User: The target is the bacterial phosphocarrier protein HPr.

Target sequence: MTERTVTVTNQAGIHTRPASIIVRTASNFEAEIIIQRGAYEINGKSVIGVMTLAAEQGVELTLRADGPDESEALAALADLFARGFGETAPDESSANDDS

Starting nanobody, numbered sequentially along the chain: DVQLVESGGGLVQPGGSLRLSCAASGDLSSDTSMGWYRQAPGKQRELVATITSSGYRMYADSVKGRFTISRDNAKNTVYLQMNSLRPEDTAVYYCNALDFISTTTVRQYWGQGTLVTVSS

Predicted starting complex, target first:
């Protein structure tokens, strides 16, 4: 079992489209996926579960995976969260080569 | 520092194909996700495709079945094969890399972009 912390970065938070992307991605892996917000835990392969997180921008979540592909599953999900599910404006100040 | 250099853009007719390349120079960690975004005139930049360090691929719905992303980890290079191109694919295509340095630190890098024009 492996855990990884992610933050919701997109302005709109986890609404229907990000939830569908999360579930679709998680469902490609054999590992069981649990998403935790505080004490609240949901099945990462359930659209209803993911929607009930009600996670707005800035919310931290714990991703837990248990299975033969758990590391790959967490890497794919962490990438989704970091990219804001494709909803983050790409012209923000974290541009390349700025130190 | 990391720099991303795109190539492969150009003018192509509808139904045609192009292959974009993006080479990363500098020190990326072993936990790096690479991808492509595009921006049409007057529109916001949108995600096109990503590929994780383990090879997991994701695509925007608008390009599924037509575009294929791949990577050569030894060369730190990502490719985008674009088939069955349509006029609505016309955009500047930007290479992107997310380097997961630690559990709390992610660095993002952008290329300068390469223009793809699909026009008869």
């Amino acid at each position: 079992m492996t855990e990884r912390t992610v933050t919701v970065t997109n302005q709109a938070g986890i609404h229907t489209r990000p939830a569908s992307i999360i579930v679709r991605t998680a469902s490609n892996f054999e590992a069981e996926i649990i998403i935790q917000r505080g004490a609240y835990e949901i099945n990462g392969k359930s659209v209803i579960g993911v929607m009930t997180l009600a996670a707005e921008q800035g919310v931290e979540l714990t991703l837990r995976a248990d299975g033969p592909d758990e590391s790959e599953a967490l890497a794919a999900l962490a990438d989704l969260f970091a990219r804001g599910f494709g909803e983050t404006a790409p012209d923000e100040s974290s541009a390349n080569d700025d130190s | 520092d990391v720099q991303l250099v795109e190539s492969g853009g150009g003018l192509v007719q509808p139904g045609g194909s192009l292959r974009l390349s993006c080479a990363a120079s500098g020190d990326l960690s072993s936990d790096t996700s690479m991808g492509w975004y595009r921006q049409a005139p007057g529109k916001q930049r949108e995600l096109v495709a990503t590929i994780t360090s383990s090879g997991y691929r994701m695509y925007a719905d608008s390009v599924k079945g037509r575009f294929t992303i791949s990577r050569d980890n030894a060369k730190n290079t990502v490719y985008l094969q674009m088939n069955s191109l349509r006029p609505e694919d016309t955009a500047v295509y930007y290479c992107n890399a997310l380097d997961f340095i630690s559990t709390t630190t992610v660095r993002q890098y952008w290329g300068q972009g390469t223009l793809v024009t699909v026009s008869s």

Expert: All structures and binding outcomes here are computational predictions, and none comes from an assay.

User: If Ser54→Ala were the only difference from the starting design, our reference for now, would predicted binding remain the same?

Expert: Yes, it would stay about the same, so the reference stands. The binder's Ser54, in CDR2, rests against Glu72 on a target helix, and alanine does likewise. The serine hydroxyl appears to contribute little.

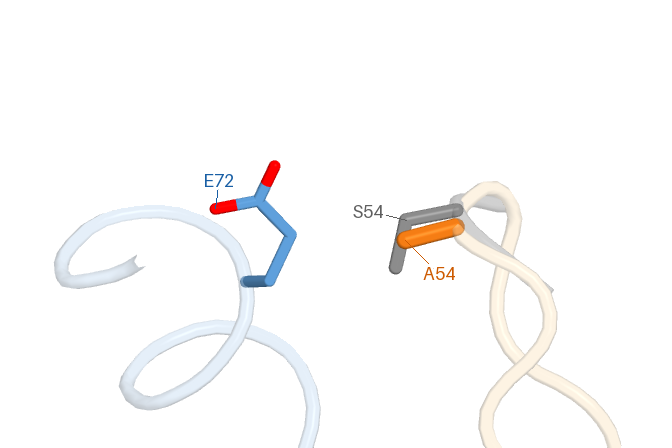
Ser54→Ala beside Glu72, with the old side chain in gray, the new one in orange and target residues in blue. Throughout, dashed lines are the polar contacts of just the one model drawn; only those that persist from model to model count as bonds in the text.

User: Weaker or stronger in the predictions: the binder with Asp31→Trp?

Expert: Neither, so the edit is not kept. In CDR1, Asp31 forms a salt bridge with the target's Arg4. Tryptophan instead lies against Arg4 and the target's Leu74, while the binder's Phe100 and the backbone at 102 and 103 also reach Arg4. These gains may simply offset the lost charge pair.

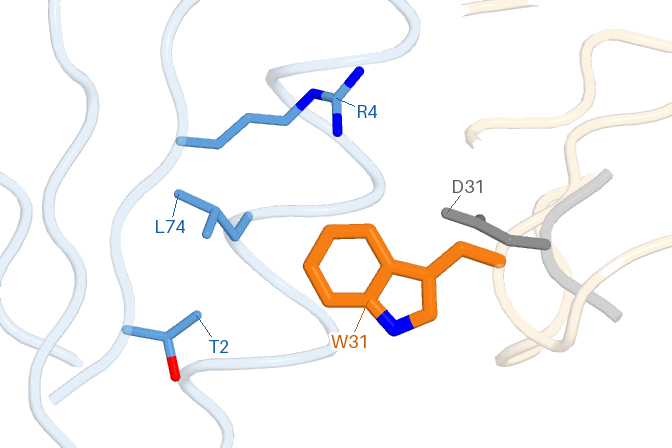
Asp31→Trp with the target's Thr2, Arg4 and Leu74.

User: Is the variant with Thr52→Val and Leu98→Thr predicted to be a stronger or weaker binder than the reference?

Expert: Far weaker, and both edits are dropped. Thr52 in CDR2 only grazes the target's Ala75, Ala76 and Asp79, while Leu98 in CDR3 sits against its Ala82 and Arg83. The variant has no reliable modelled pose. Losing leucine's nonpolar bulk is a plausible cause, but the two edits cannot be separated here.

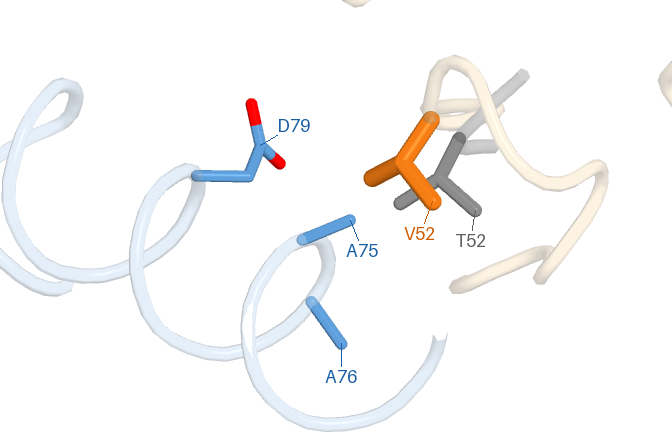
Thr52→Val near the target's Ala75, Ala76 and Asp79.

User: Hypothetically, would Tyr56→Ser make predicted binding worse or better?

Expert: Worse, so tyrosine stays. This CDR2 ring covers the target's Thr25, Asn28, Phe29 and Ala76 and hydrogen-bonds to Asn28. Serine merely brushes Phe29 and Ala76. It is probably too short to fill the site, and a new hydrogen bond from the binder's Thr50 to the target's Asp79 does not make up the difference.

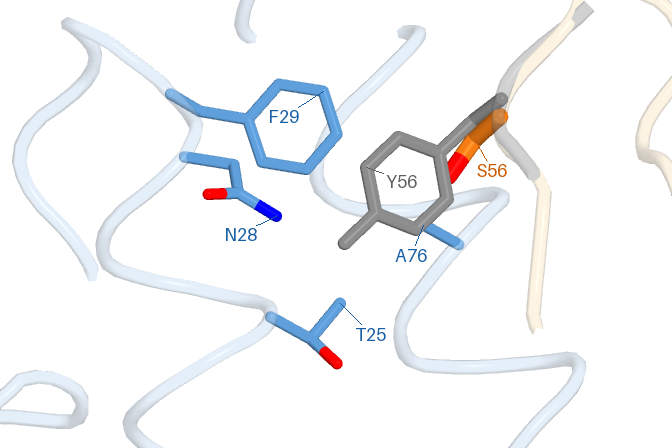
Tyr56→Ser with the target's Thr25, Asn28, Phe29 and Ala76.

User: With Gln108→Ser as the only change, would predicted binding remain the same?

Expert: No, it would increase, and this variant becomes the reference. Gln108 in CDR3 hardly reaches the target's Ala95 and Asn96. Serine hydrogen-bonds to the backbone of the target's Asp91 and pairs backbone to backbone with its Ser93. The pose shifts, bringing the binder's Tyr37 and Trp110 onto the target's Ala89, and Leu98 onto its Pro90. A small polar side chain may let the target's tail settle closer.

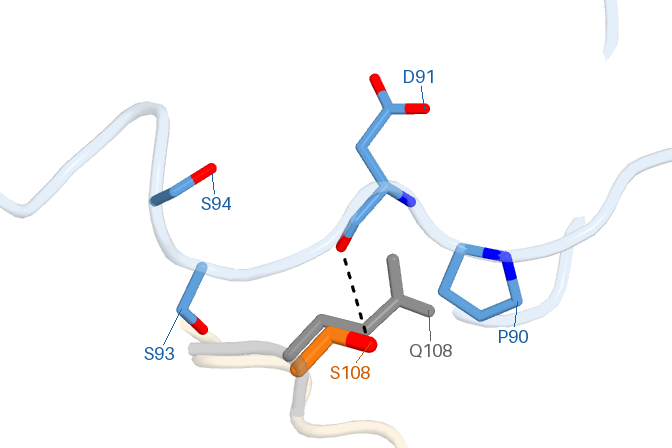
Gln108→Ser beside the target's Pro90, Asp91, Ser93 and Ser94.

User: Is the binder with Tyr56→Arg expected to be weaker or stronger?

Expert: Much weaker, and the Ser108 reference stands. No dependable pose emerges, so there are no new contacts to examine. Tyrosine's fit against the target's Thr25, Asn28, Phe29 and Ala76 is given up, though that alone may not explain so large a drop.

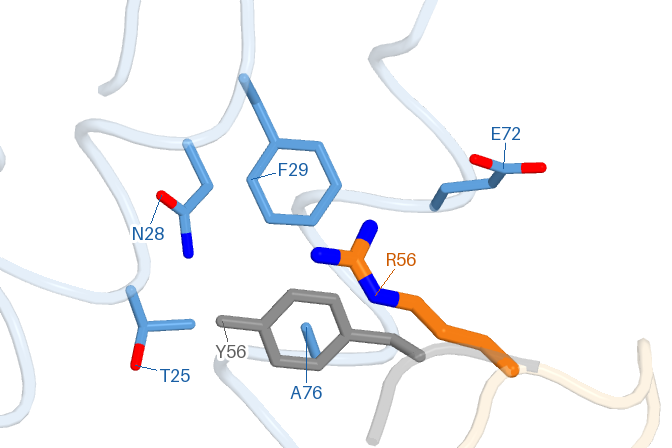
Tyr56→Arg with the target's Thr25, Asn28, Phe29, Glu72 and Ala76.

User: Is the Thr103→Arg variant a stronger or weaker binder than the reference, as modelled?

Expert: Neither, about on par with it, and the reference is unchanged. Threonine and arginine at this CDR3 position both just skim Thr5 on a target strand. The extra length and positive charge seem to find no useful partner.

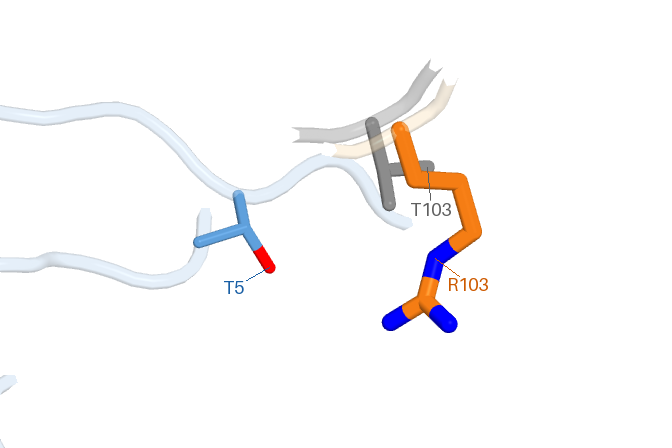
Thr103→Arg near the target's Thr5.

User: Would Ser54→Phe together with Thr103→Arg make predicted binding worse or better?

Expert: Better, and both edits enter the reference. Where serine met only the target's Glu72, phenylalanine spreads over Ser71, Glu72 and Ala75, and Arg103 now hydrogen-bonds to the target's Thr5. Since arginine alone made no clear difference, the likelier source is the ring covering more of the helix, although the two edits could cooperate.

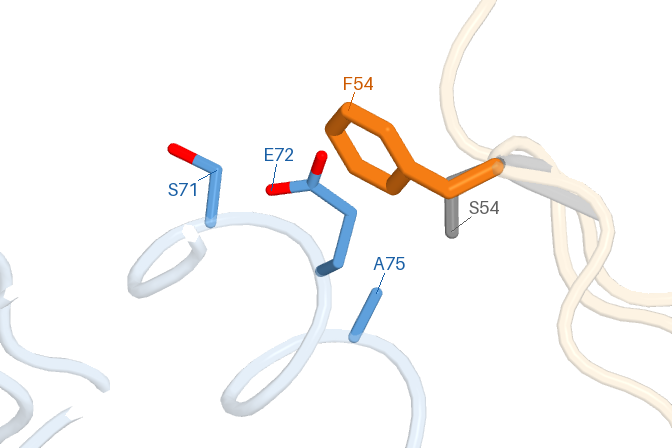
Ser54→Phe against the target's Ser71, Glu72 and Ala75.

User: If Arg103→Ser were the only difference from this reference, would computed binding remain the same?

Expert: Yes, roughly, and Arg103 is retained. Serine loses the hydrogen bond to the target's Thr5 and keeps only a faint contact. That bond seems dispensable, which supports Phe54 as the main source of the previous gain.

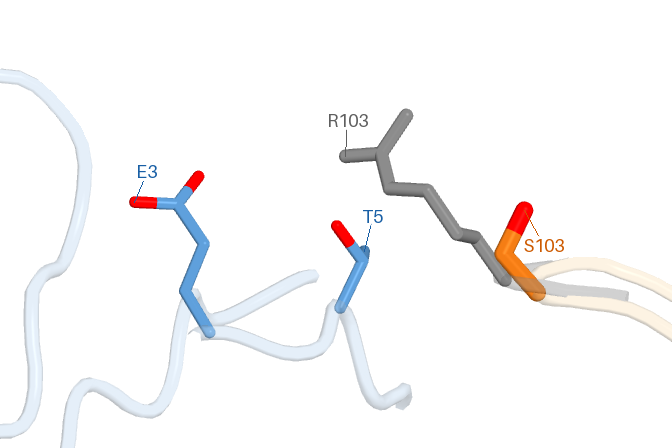
Arg103→Ser with the target's Glu3 and Thr5.

User: Weaker or stronger by prediction: the binder with Tyr56→Ile?

Expert: Weaker, so it is set aside. Of tyrosine's four target partners, isoleucine holds only Phe29, and it cannot hydrogen-bond to Asn28. Being hydrophobic is apparently not enough here, perhaps because a short, branched side chain cannot span the patch.

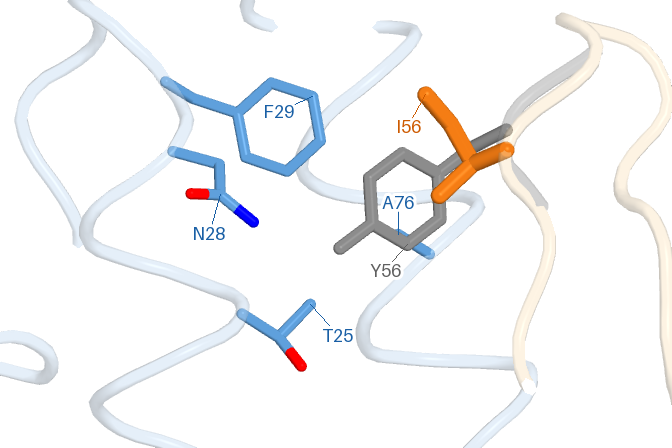
Tyr56→Ile with the target's Thr25, Asn28, Phe29 and Ala76.

User: Is the Ser33→Tyr variant expected to bind more strongly or more weakly than the reference?

Expert: Far more weakly, so serine stays. Ser33 in CDR1 nestles against the target's Asp79 and hydrogen-bonds to both Asp79 and Arg83, with its backbone also bonding to Arg83. With tyrosine, the complex cannot be placed with confidence. A large ring probably has no room in this tight polar junction.

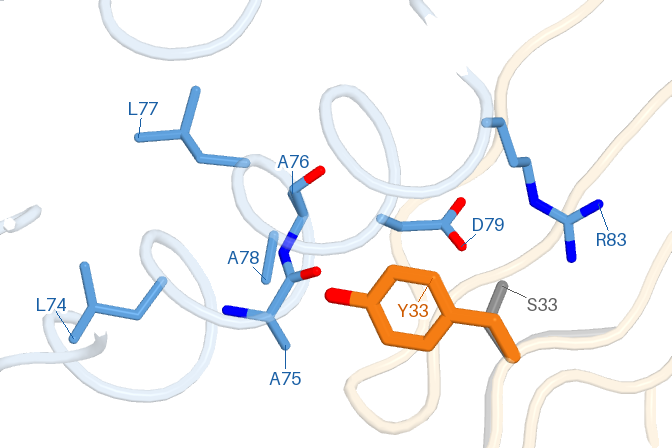
Ser33→Tyr, with the variant laid onto the earlier design's pose, near the target's Leu74 to Asp79 and Arg83.

User: Hypothetically, would Tyr56→Leu plus Arg103→Thr leave predicted binding worse or better?

Expert: Worse, and neither is carried forward. Leucine only grazes tyrosine's target partners and loses the bond to Asn28. The binder's Phe54 moves off the target's Ser71 and Ala75 onto Phe29 and Ala76, while Thr103 bonds backbone to backbone with the target's Thr5. Position 103 has been tolerant, which points toward leucine, but this variant does not isolate it.

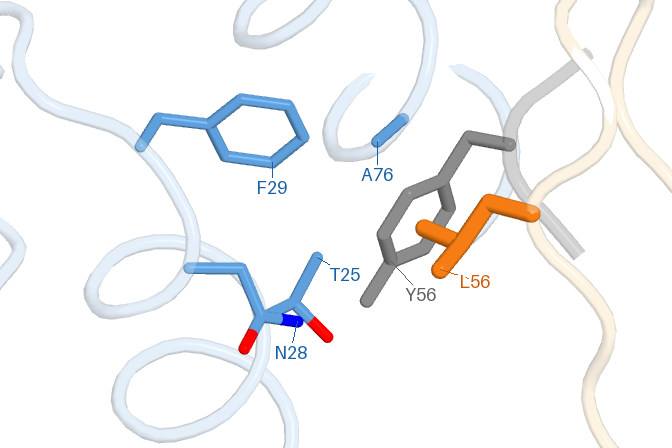
Tyr56→Leu with the target's Thr25, Asn28, Phe29 and Ala76.

User: If Tyr56→Arg were the only difference from the present reference, which has Phe54 and Arg103, would predicted binding remain the same?

Expert: Yes, about the same, and tyrosine is kept. Arginine lies against the target's Phe29 alone, without the bond to Asn28. The contacts do not explain why it holds up when isoleucine does not, or why the same edit cost so much earlier. Its effect seems to depend on the rest of the binder.

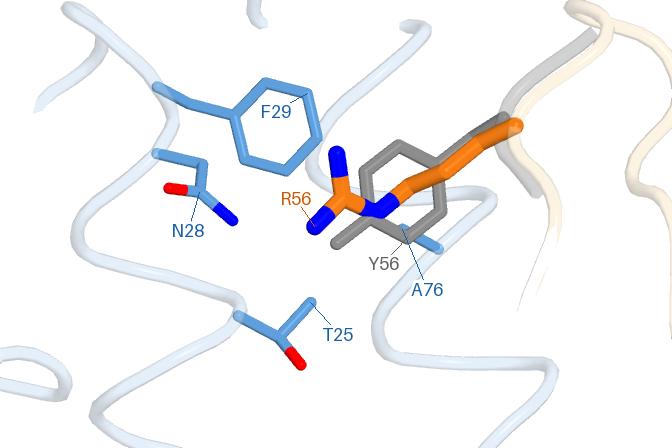
Tyr56→Arg with the target's Thr25, Asn28, Phe29 and Ala76.

User: Weaker or stronger in the model: the binder with Arg103→Pro?

Expert: Neither, so the reference stays as it is. Proline gives up the hydrogen bond to the target's Thr5 and makes only glancing contact. It also stiffens the backbone and has no amide hydrogen to donate, so this position appears to demand little.

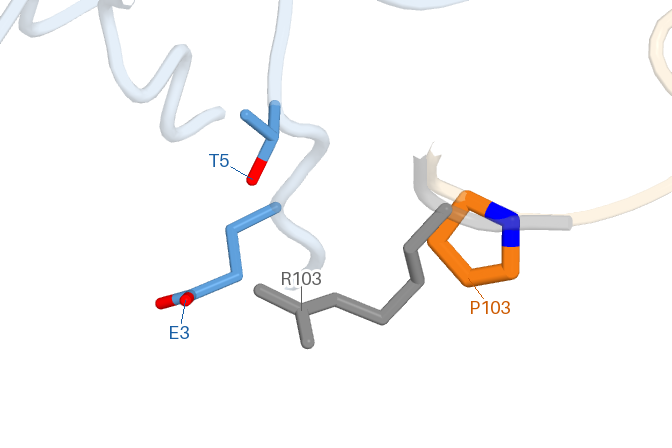
Arg103→Pro with the target's Glu3 and Thr5.

User: Is the variant with Gly35→Arg and Phe54→Glu predicted to be stronger or weaker than the reference?

Expert: Much weaker, and both are discarded. Gly35 in CDR1 lies just within reach of the target's Arg83, and Phe54 covers its Ser71, Glu72 and Ala75. The variant yields no trustworthy pose. Arginine could crowd and repel Arg83, and glutamate could repel Glu72, so either edit or both may be responsible.

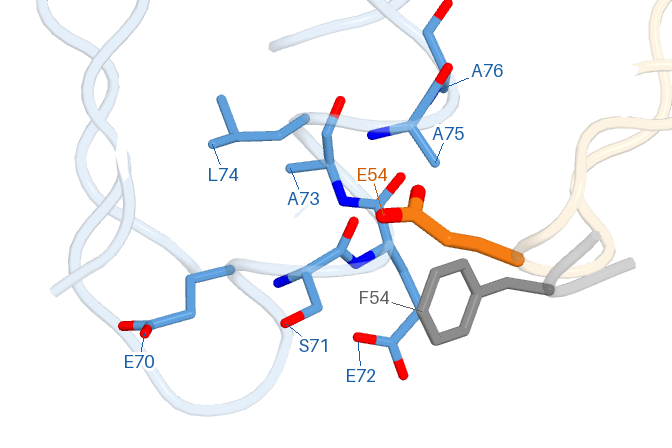
Phe54→Glu, with the variant laid onto the earlier design's pose, beside the target's Glu70 to Ala76.

User: Would Leu98→Asn make this binder worse or better at binding, according to the predictions?

Expert: Worse, so leucine remains. It lies against the target's Ala82, Arg83 and Pro90, whereas asparagine hydrogen-bonds to the target's Asp79. The pose shifts: the binder's Leu47 and Thr52 gain contacts, but Ser33 loses hydrogen bonds to Asp79 and Arg83, and Tyr37 leaves the target's Ala89. Leucine's nonpolar packing probably helps hold that arrangement, which would also fit the earlier loss in the variant containing Thr98.

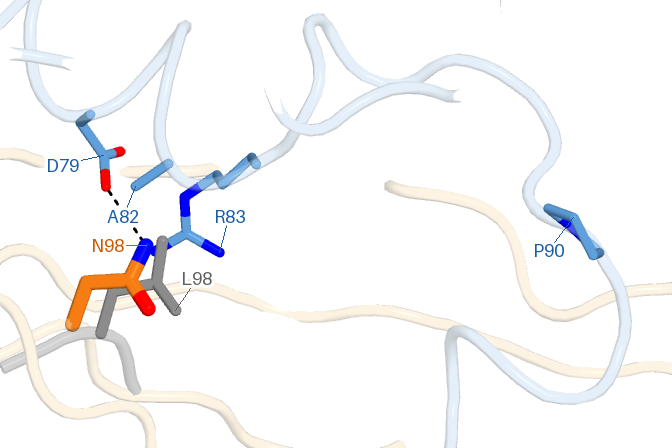
Leu98→Asn with the target's Asp79, Ala82, Arg83 and Pro90.

User: If Ser102→Gly were the only difference from the reference, would predicted binding remain the same?

Expert: No, it would increase, making this the new reference. Ser102 in CDR3 has no consistent contact with the target, while glycine hydrogen-bonds through its backbone to the target's Arg4. Glycine permits more backbone angles and may let the loop fit the strand better. The bond alone may not explain the gain, since the Trp31 variant had a similar one without improving.

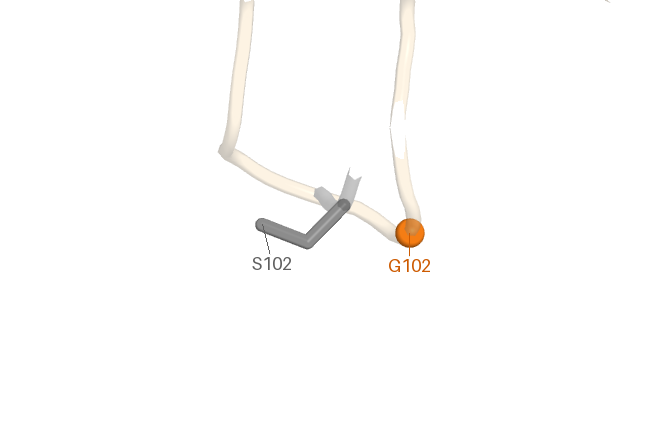
Ser102→Gly, with no target residue close enough to be drawn.

User: Which design is best overall?

Expert: The one carrying Ser54→Phe, Ser102→Gly, Thr103→Arg and Gln108→Ser. It is predicted to bind far better than the starting design, with a confidently modelled interface.

Its sequence: DVQLVESGGGLVQPGGSLRLSCAASGDLSSDTSMGWYRQAPGKQRELVATITSFGYRMYADSVKGRFTISRDNAKNTVYLQMNSLRPEDTAVYYCNALDFIGRTTVRSYWGQGTLVTVSS

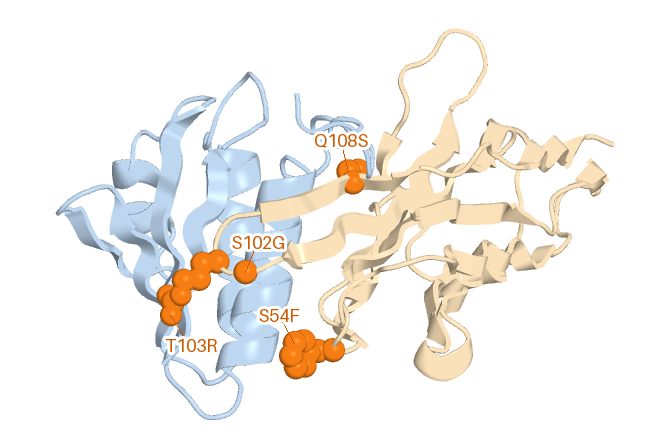
The whole final complex, with the target in pale blue, the binder in pale orange and side chains that differ from the start as orange spheres.

User: What does this target want from a binder?

Expert: The predictions favor a polar core around the target's Asp79 and Arg83. The binder's small Ser33 bonds to both, its Tyr37 and Asn96 bond to Arg83, and nonpolar Leu98 and Phe100 pack alongside.

In CDR2 they favor aromatic rings: Phe54 over the target's Ser71, Glu72 and Ala75, and Tyr56 across its Thr25, Asn28, Phe29 and Ala76. In CDR3 they favor small residues that allow backbone contacts, with Gly102 by the target's Arg4 and Ser108 by its Asp91 and Ser93. The binder's position 103 accepts varied side chains, even though Arg103 forms a salt bridge with the target's Glu3 in the final model.

They argue against bulk at binder position 33, small polar residues at 98, and serine or branched aliphatic residues at 56, where arginine is unreliable. Placing like charges beside the target's Glu72 and Arg83 also looks risky, though those edits were only modelled together.